Student: Which surface does this antibody Fv cover on its target, the DUF4376 domain-containing protein from Oceanospirillales?

Target sequence: MPSLQPYDALAQQQADRGDINAARDRMEIAPIQVGGYLVDCDPKSEIRMVNALQVFDTIAPSGTLDWTMADNSVVALTREQLESIYNDMLPARAIRSAQLHARATEIKGRLPGVTMRDIEPENWA

Starting heavy and light chains: VH: QVQLVQSGAEVKKPGSSVKVSCKSSGGSISNRWISWVRQAPGQGLDWMGGIFPEVGLAAYAQKFQGRVTISADIFSNTAYMELNSLTSEDTAVYFCARGLGEYSLSTLDVWGQGTTVTVSS VL: QSALTQPPAVSGTPGQRVTISCSGSDSKVFILGVNWYQQFPGTAPKLLIYSNSKRPSVVPDRFSGSKSGTSASLAISGLQSEDEAEYYCAAREISSLTVVFGGGTQLTVL

Predicted structure:
């Protein structure tokens, strides 16, 4: 539908192996859906989760701790809820990473015919 | 009514290898962690590793890294554990176990009956 | 790496409440929760408690679990002769996909 489509700069730009690797690496730490929440799972967020669990009773004497989710919603979490989120996050992130590495290899097999549009997150599935 | 049925007892010589199977009935293994846990005579439980079969992702305890290979065949609904370079210290009962939920590596709610492996000269 | 320490044996009489402890080297050892398993001689372990205090529906409510700081406990109220078994705590290693079991505790019902 070229004559009726807005200009798409990403579709005009060729991607190389470095671009594919960078896109993969970004998605490996993108927010992840666990326990009914979309949570940040980058290294900084992981450290915040561990630290919060270590000192939970001190910083959440009422029994809940306000946690900002990846969609910017704020949820009052119990210790058990935060534990459950972290417990699921590591295996879920590892599984997604394995899927992303396999998909990246498949995309590299299409080179040199890959565009920057092709490697946007919505097109990796 | 998920069941894990393991292969039969084995007697092995030092230096050889053993491969134990763990077949699931009543539920697919593809989207569950399958763990392997061993227990030497009179000793405690010792987690060896596990696999998430759908993506072939395996994790191993440091103690067994390099000697154990955990695999799965989704078509036959069977997980496998192969242990190489056996010594008498590998004499144990080997259990497979399934995680409670899709992501549960350590919450093992269904266990196989165990496979006795005896390593003697 | 964390090690989980359990007493090698505990005992009680029918009707008593007994506890089995599981200690880690620091408070980080139980950040991901603790599970408990029951094992009778010659059989596979059975999941008794998960996520510190949750019970599978088939496990009687006289079994309970808790944790505080570097310690976790399994409590058995109304002790019965059929509770004579080996009990293991387990925890997941932080920041890895690995599992650690405690050394086990033999419960004797006198």
């Amino acid at each position: 539908m070229p004559s009726l489509q807005p200009y798409d700069a990403l579709a005009q730009q060729q991607a190389d192996r470095g671009d594919i690797n960078a896109a993969r690496d970004r998605m490996e730490i993108a927010p992840i859906q666990v326990g009914g929440y979309l949570v940040d799972c980058d290294p900084k967020s992981e450290i915040r989760m561990v630290n919060a669990l270590q000192v939970f009773d001190t910083i959440a004497p009422s029994g809940t701790l306000d946690w900002t989710m990846a969609d910017n919603s704020v949820v009052a979490l119990t210790r058990e809820q935060l534990e459950s989120i972290y417990n699921d996050m590591l295996p879920a992130r590892a599984i997604r990473s394995a899927q992303l590495h396999a998909r990246a290899t498949e995309i590299k097999g299409r080179l040199p015919g890959v565009t920057m549009r092709d490697i946007e997150p919505e097109n990796w599935a | 009514q998920v069941q894990l049925v393991q292969s039969g007892a084995e007697v092995k010589k030092p230096g050889s290898s053993v491969k134990v199977s763990c077949k699931s009935s009543g539920g697919s293994i593809s989207n569950r962690w399958i763990s392997w846990v061993r227990q030497a005579p009179g000793q405690g439980l010792d987690w060896m590793g596990g696999i998430f079969p759908e993506v072939g992702l395996a994790a191993y305890a440091q103690k067994f890294q390099g000697r154990v290979t955990i695999s799965a065949d989704i078509f036959s609904n069977t997980a496998y554990m192969e242990l190489n370079s056996l010594t008498s210290e590998d004499t144990a009962v080997y259990f497979c176990a399934r995680g409670l939920g899709e992501y549960s590596l350590s919450t093992l709610d269904v266990w196989g009956q165990g496979t006795t492996v005896t390593v003697s000269s | 790496q964390s090690a989980l320490t359990q007493p090698p044996a505990v005992s009680g009489t029918p009707g008593q409440r007994v506890t089995i402890s599981c200690s880690g080297s620091d408070s980080k050892v139980f950040i991901l929760g603790v599970n408990w398993y029951q094992q009778f001689p010659g059989t596979a372990p059975k999941l008794l408690i998960y996520s510190n205090s949750k019970r599978p529906s088939v496990v009687p409510d006289r079994f309970s679990g808790s944790k505080s700081g570097t310690s976790a406990s399994l409590a058995i109220s109304g002790l019965q002769s059929e509770d004579e078994a080996e009990y293991y705590c387990a925890a997941r290693e932080i920041s890895s996909l690995t599992v650690v079991f405690g050394g086990g505790t033999q419960l004797t019902v006198l």

Tutor: It covers a helical face. The heavy chain lies over a largely nonpolar stretch around target Pro91 and Ile95, and the light chain reaches target Val50, Gln54, Glu83, Tyr86 and Asn87. Numbering runs sequentially along each chain. All structures and outcomes here are computed, not measured. Each design is compared with the incumbent, the best so far.

Student: How does heavy-chain Y103I fare?

Tutor: It scores far below the starting design. Tyr103, in CDR-H3, rests against target Asp88, Ala92 and Ile95, whereas the isoleucine design cannot be placed reliably. A branched side chain probably cannot replace the ring's broad face.

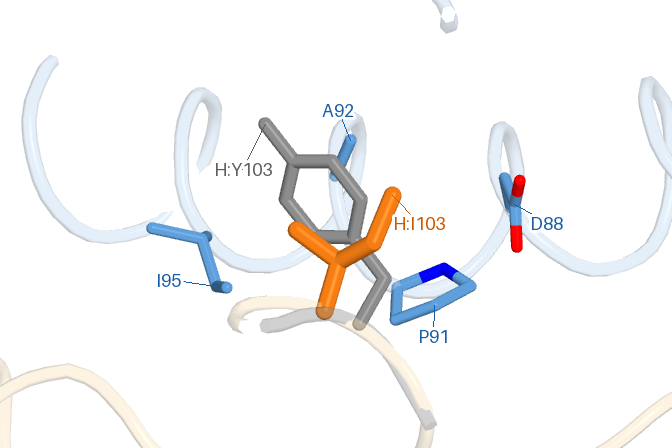
Heavy-chain Y103I beside target Asp88, Pro91, Ala92 and Ile95, with the old side chain gray, the new one orange and target residues blue. Dashes in these pictures mark polar contacts in a single prediction; the text follows the consensus of the predictions, so the two can differ.

Student: What about heavy-chain W33Y with F52T?

Tutor: The pair lands far below the incumbent. Trp33 in CDR-H1 covers target Pro91, and Phe52 in CDR-H2 meets target Ile95. Both changes shrink nonpolar side chains and the modelled pose becomes uncertain, but neither can be singled out.

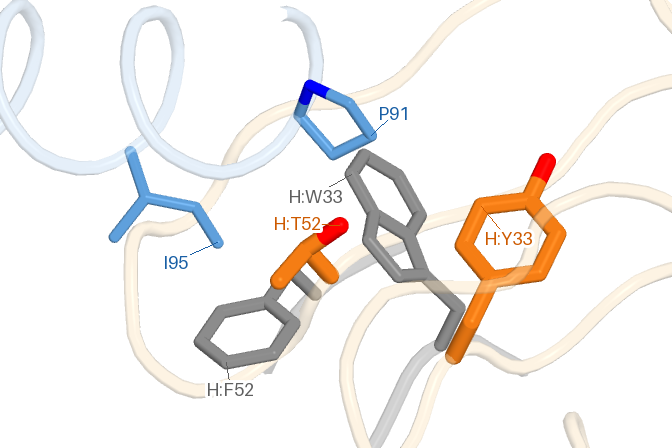
Heavy-chain W33Y and F52T, laid onto the earlier design's pose, near target Pro91 and Ile95.

Student: And heavy-chain W33F with Y103F?

Tutor: This design scores far below too. Both positions stay aromatic, yet no dependable pose emerges. The cost could lie in the smaller ring over target Pro91, the missing hydroxyl at position 103, or both.

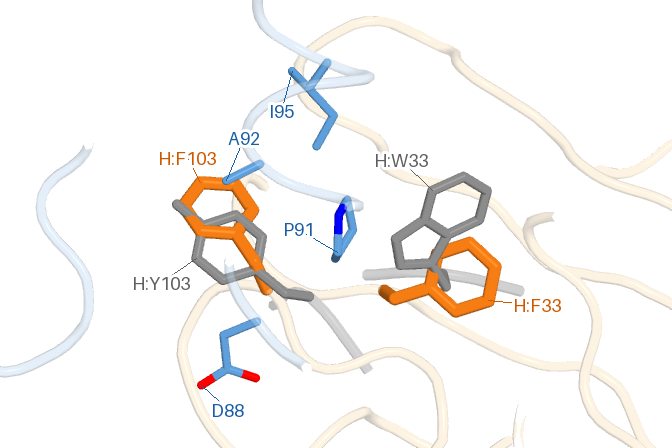
Heavy-chain W33F and Y103F with target Asp88, Pro91, Ala92 and Ile95.

Student: What does light-chain R92L do?

Tutor: It drops the design far below the incumbent. Arg92 in CDR-L3 hydrogen-bonds to both the side chain and backbone of target Asn87. Leucine's side chain can do neither, which may be why the docking becomes doubtful.

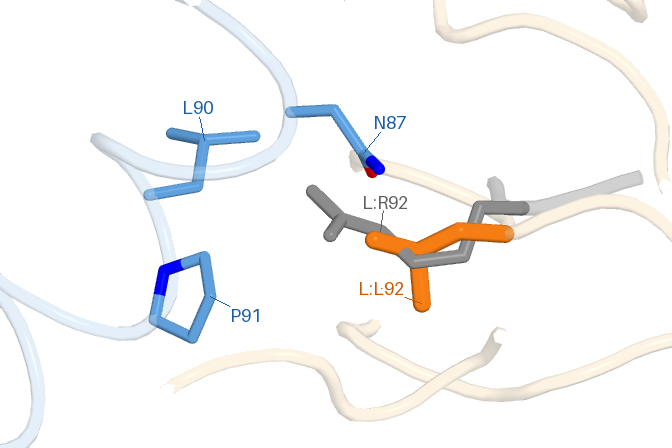
Light-chain R92L near target Asn87, Leu90 and Pro91.

Student: Suppose light-chain K54R and L97Y come together?

Tutor: They score far below, with no trustworthy pose. Lys54 in CDR-L2 has no lasting target contact, while Leu97 in CDR-L3 nestles against target Leu90 and Pro91. Tyrosine may crowd that spot, though the pair cannot establish it.

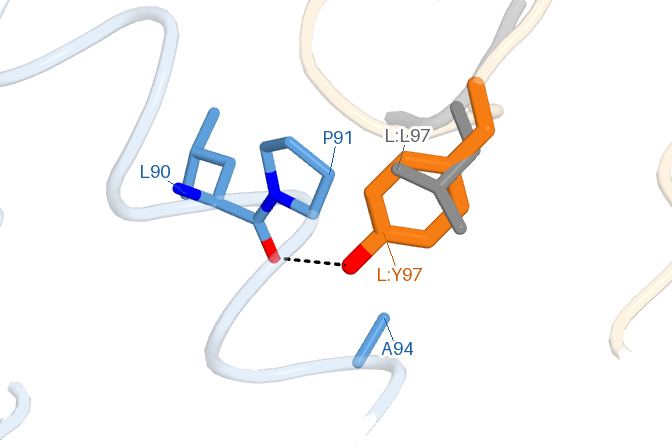
Light-chain L97Y beside target Leu90, Pro91 and Ala94.

Student: How about heavy-chain L105Y?

Tutor: That scores above the starting design and becomes the incumbent. Leu105 in CDR-H3 makes no consistent contact, but tyrosine reaches target Pro91, and aromatic faces sit well against proline rings. Light-chain Ser95 also gains a backbone hydrogen bond to target Tyr86.

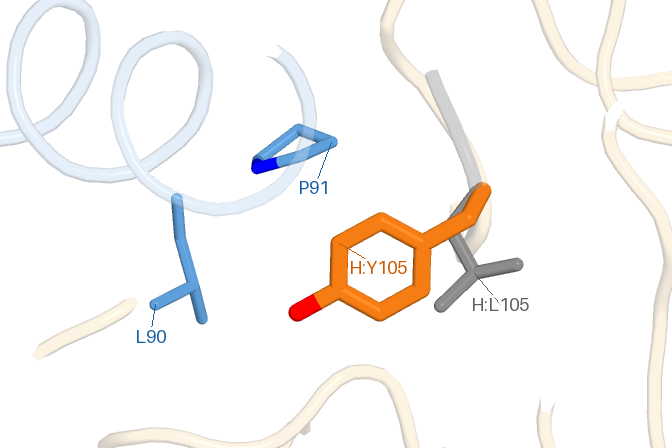
Heavy-chain L105Y with target Leu90 and Pro91.

Student: With Tyr105 in place, what comes of heavy-chain F52D?

Tutor: The score falls far below the incumbent's. Phe52 lies against target Ile95, and with aspartate the complex has no reliable arrangement. A short, charged group is probably a poor partner for that hydrocarbon surface.

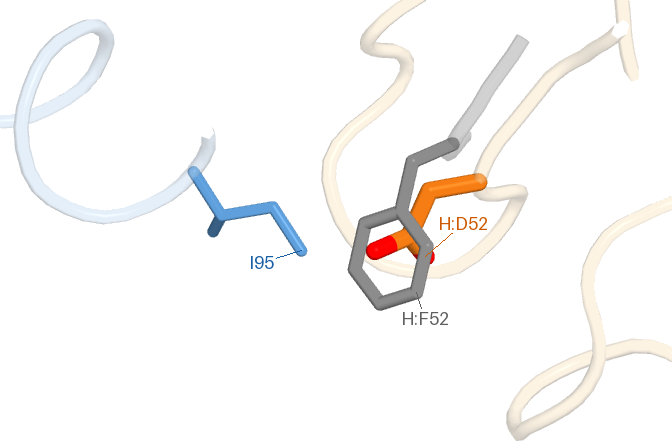
Heavy-chain F52D next to target Ile95.

Student: And light-chain S95F?

Tutor: It scores above the incumbent and is carried forward. Ser95 in CDR-L3 hydrogen-bonds to target Glu46 and, through its backbone, to target Tyr86. Phenylalanine gives up those bonds and lies against target Glu46 and Val50. Light-chain Ile94 loses its packing against Val50, but light-chain Ile31 and Leu32 gain target Tyr86 and Leu90, respectively. The added nonpolar contact seems to outweigh the lost bonds.

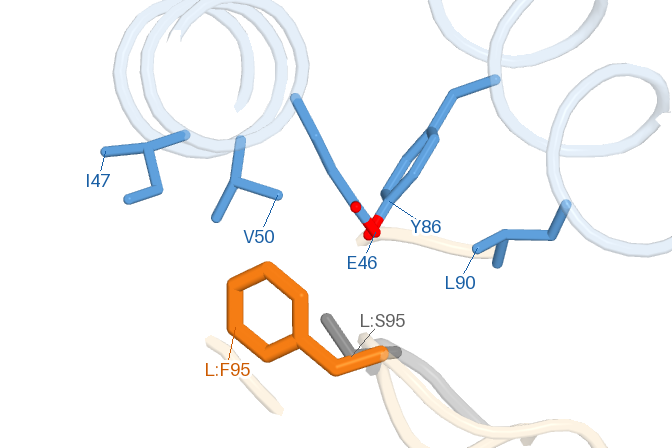
Light-chain S95F among target Glu46, Ile47, Val50, Tyr86 and Leu90.

Student: What happens with light-chain I94W and S96A, on either side of it?

Tutor: Together they score far below the incumbent. Ile94 only grazes target Val50 and Tyr86, and Ser96 brushes target Leu90. After the changes the pose is uncertain. Tryptophan may not fit, or the loop may need serine; such faint contacts do not settle it.

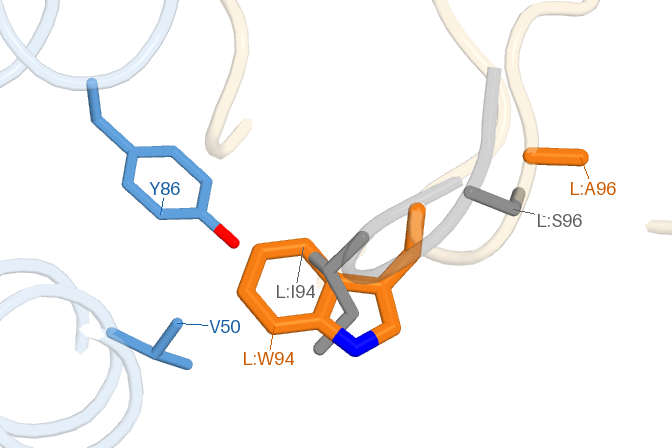
Light-chain I94W and S96A near target Val50 and Tyr86.

Student: Where does heavy-chain Y103P land?

Tutor: Far below the incumbent. Tyr103 now spans target Asp88, Pro91, Ala92 and Ile95, and proline keeps only Asp88 and Pro91. Light-chain Leu32 also loses target Leu90, and light-chain Leu97 loses Pro91. Proline's constrained backbone may reshape the loop and unsettle the neighbouring chain.

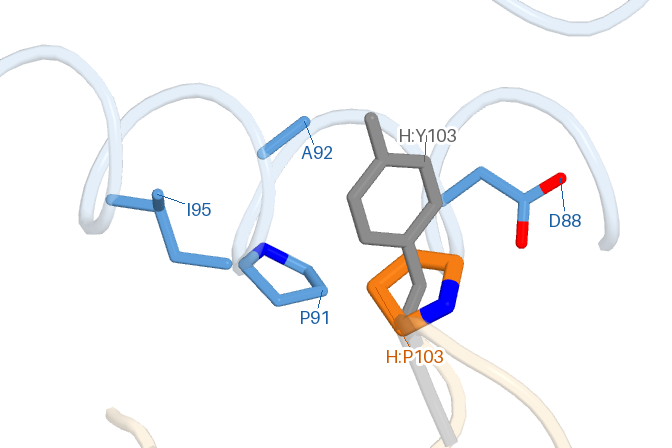
Heavy-chain Y103P against target Asp88, Pro91, Ala92 and Ile95.

Student: What about light-chain K28N with F30I?

Tutor: This design scores above the incumbent and replaces it. In CDR-L1, Lys28 simply leans on target Gln54, while Asn28 adds a hydrogen bond, as suits a pair of amides. Position 30 stays clear of the target either way.

Elsewhere, light-chain Ile94 regains target Val50 and light-chain Phe95 forms a backbone bond to target Tyr86. Light-chain Ser27 loses its bond to Gln54, and packing loosens between light-chain Ile31 and Tyr86, and between light-chain Leu32 and target Asn87. With so much shifting, the credit belongs to the pair.

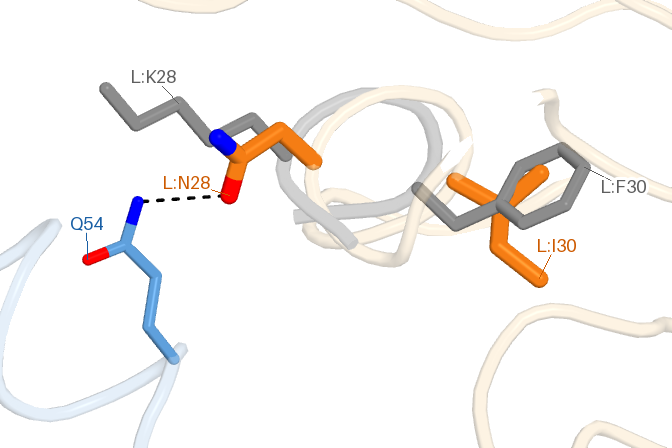
Light-chain K28N and F30I with target Gln54.

Student: How does heavy-chain F52L compare?

Tutor: It scores far below. Leucine still touches target Ile95, as phenylalanine does, but heavy-chain Tyr103 loses target Asp88, Pro91 and Ala92. So nonpolar character alone seems insufficient, and the ring may help hold CDR-H3 in position.

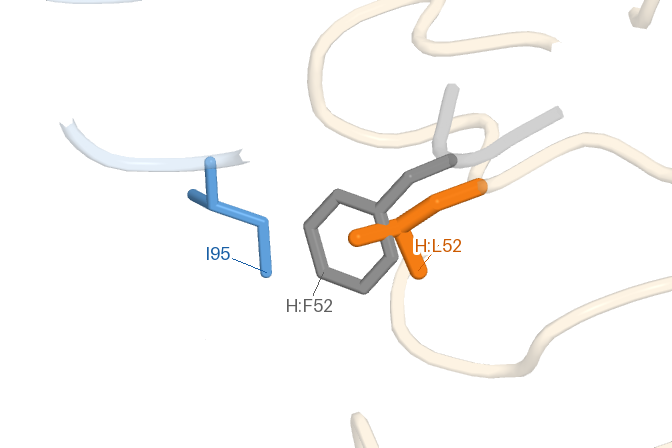
Heavy-chain F52L beside target Ile95.

Student: And light-chain K54R alone?

Tutor: It scores about level with the incumbent, which stays. Lys54 just skims target Glu80, and arginine finds no persistent partner. This points toward L97Y as the trouble in the earlier pair, although the background has since changed.

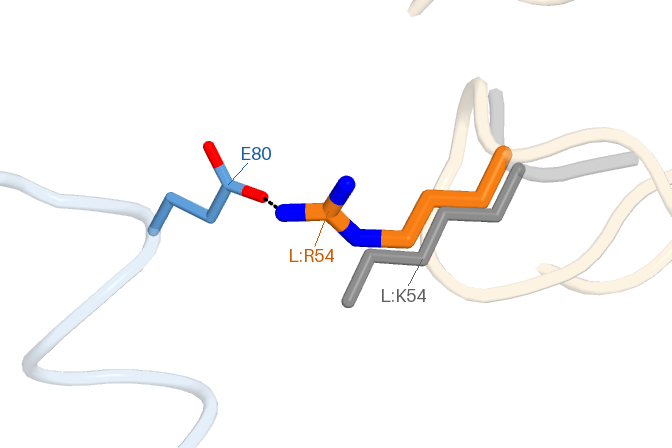
Light-chain K54R near target Glu80.

Student: What do heavy-chain Y103S and light-chain L32F give?

Tutor: A score far below the incumbent's. Serine trades tyrosine's broad coverage for glancing contact with target Asn87, Asp88 and Pro91. In CDR-L1, Phe32 keeps leucine's contact with target Tyr86 and its backbone bond to Asn87, and adds target Leu53. Losing the tyrosine is the likelier cause, but L32F is not tested alone.

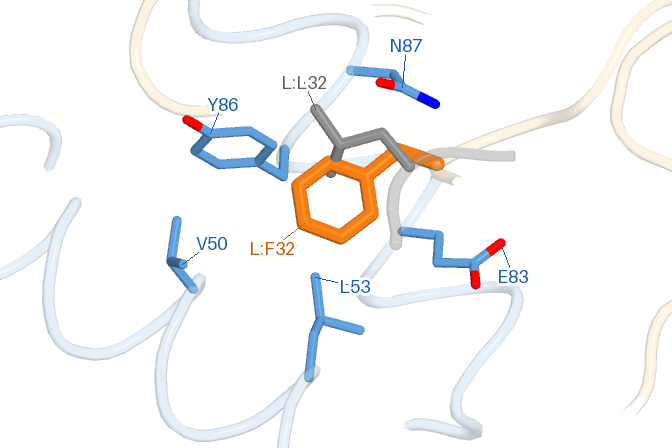
Light-chain L32F among target Val50, Leu53, Glu83, Tyr86 and Asn87.

Student: How does light-chain I31S do?

Tutor: It comes in far below the incumbent. Ile31 in CDR-L1 lightly touches target Val50, Leu53, Gln54 and Glu83, and serine keeps all but Val50. So small a difference does not explain the drop; isoleucine may shelter this patch or support the loop.

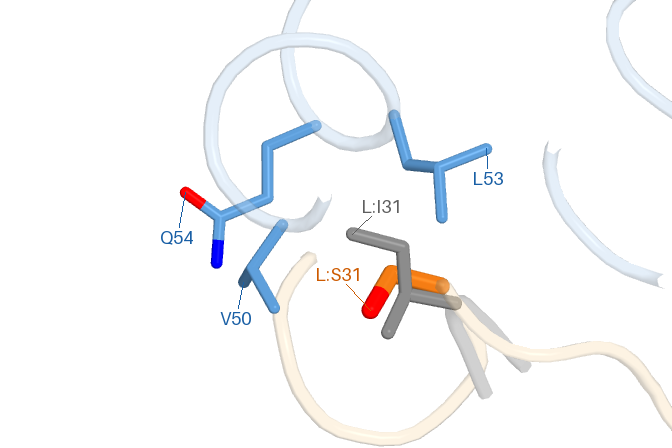
Light-chain I31S near target Val50, Leu53 and Gln54.

Student: And heavy-chain Y103H?

Tutor: It scores roughly even with the incumbent and is not adopted. Histidine keeps target Asp88 and Pro91 but gives up Ala92 and Ile95. Proline keeps those same contacts and fares far worse, so a flat aromatic ring, perhaps with a polar group, may matter more than reach.

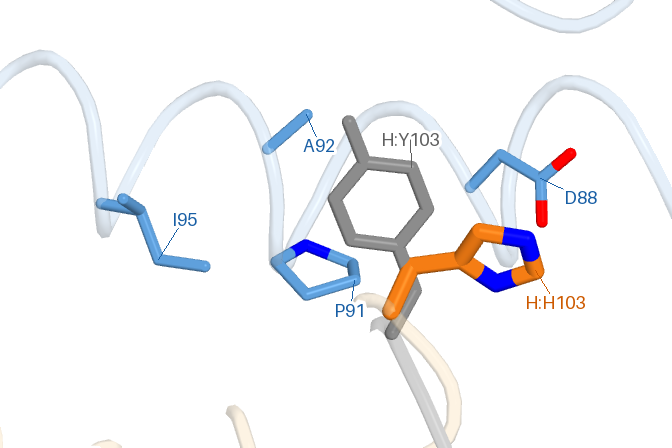
Heavy-chain Y103H with target Asp88, Pro91, Ala92 and Ile95.

Student: Which design is best overall?

Tutor: The one carrying heavy-chain L105Y and light-chain S95F, K28N and F30I. It scores far above the start and its predicted interface is confident, though real binding is unknown.

Final sequences: VH: QVQLVQSGAEVKKPGSSVKVSCKSSGGSISNRWISWVRQAPGQGLDWMGGIFPEVGLAAYAQKFQGRVTISADIFSNTAYMELNSLTSEDTAVYFCARGLGEYSYSTLDVWGQGTTVTVSS VL: QSALTQPPAVSGTPGQRVTISCSGSDSNVIILGVNWYQQFPGTAPKLLIYSNSKRPSVVPDRFSGSKSGTSASLAISGLQSEDEAEYYCAAREIFSLTVVFGGGTQLTVL

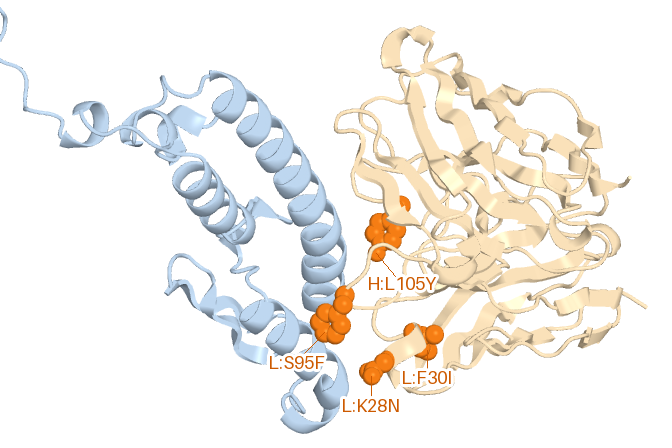
The whole final complex, with the target pale blue, the binder pale orange and side chains that differ from the start as orange spheres.

Student: So what does this target want from a binder?

Tutor: The predictions favor aromatic cover over target Asp88 through Ile95: heavy-chain Phe52, Tyr105, and tyrosine or histidine at 103. Heavy-chain Val55 and Leu57 add nonpolar contact around target Ile95, as light-chain Leu97 does at target Leu90 and Pro91. Light-chain Phe95 covers target Glu46, Ile47 and Val50.

The polar residues call for polar partners. Target Asn87 bonds to light-chain Arg92 and the backbone of light-chain Leu32, and target Gln54 to light-chain Asn28. Target Glu83 takes a hydrogen bond from light-chain Asn52 and a salt bridge from light-chain framework Lys67, neither tested by a change.

The predictions disfavor the nonaromatic replacements tried at heavy-chain 52 and 103, leucine at light-chain 92 and serine at light-chain 31. Replacing heavy-chain Trp33 or enlarging light-chain 94 or 97 also looks risky, though that evidence comes only from paired changes.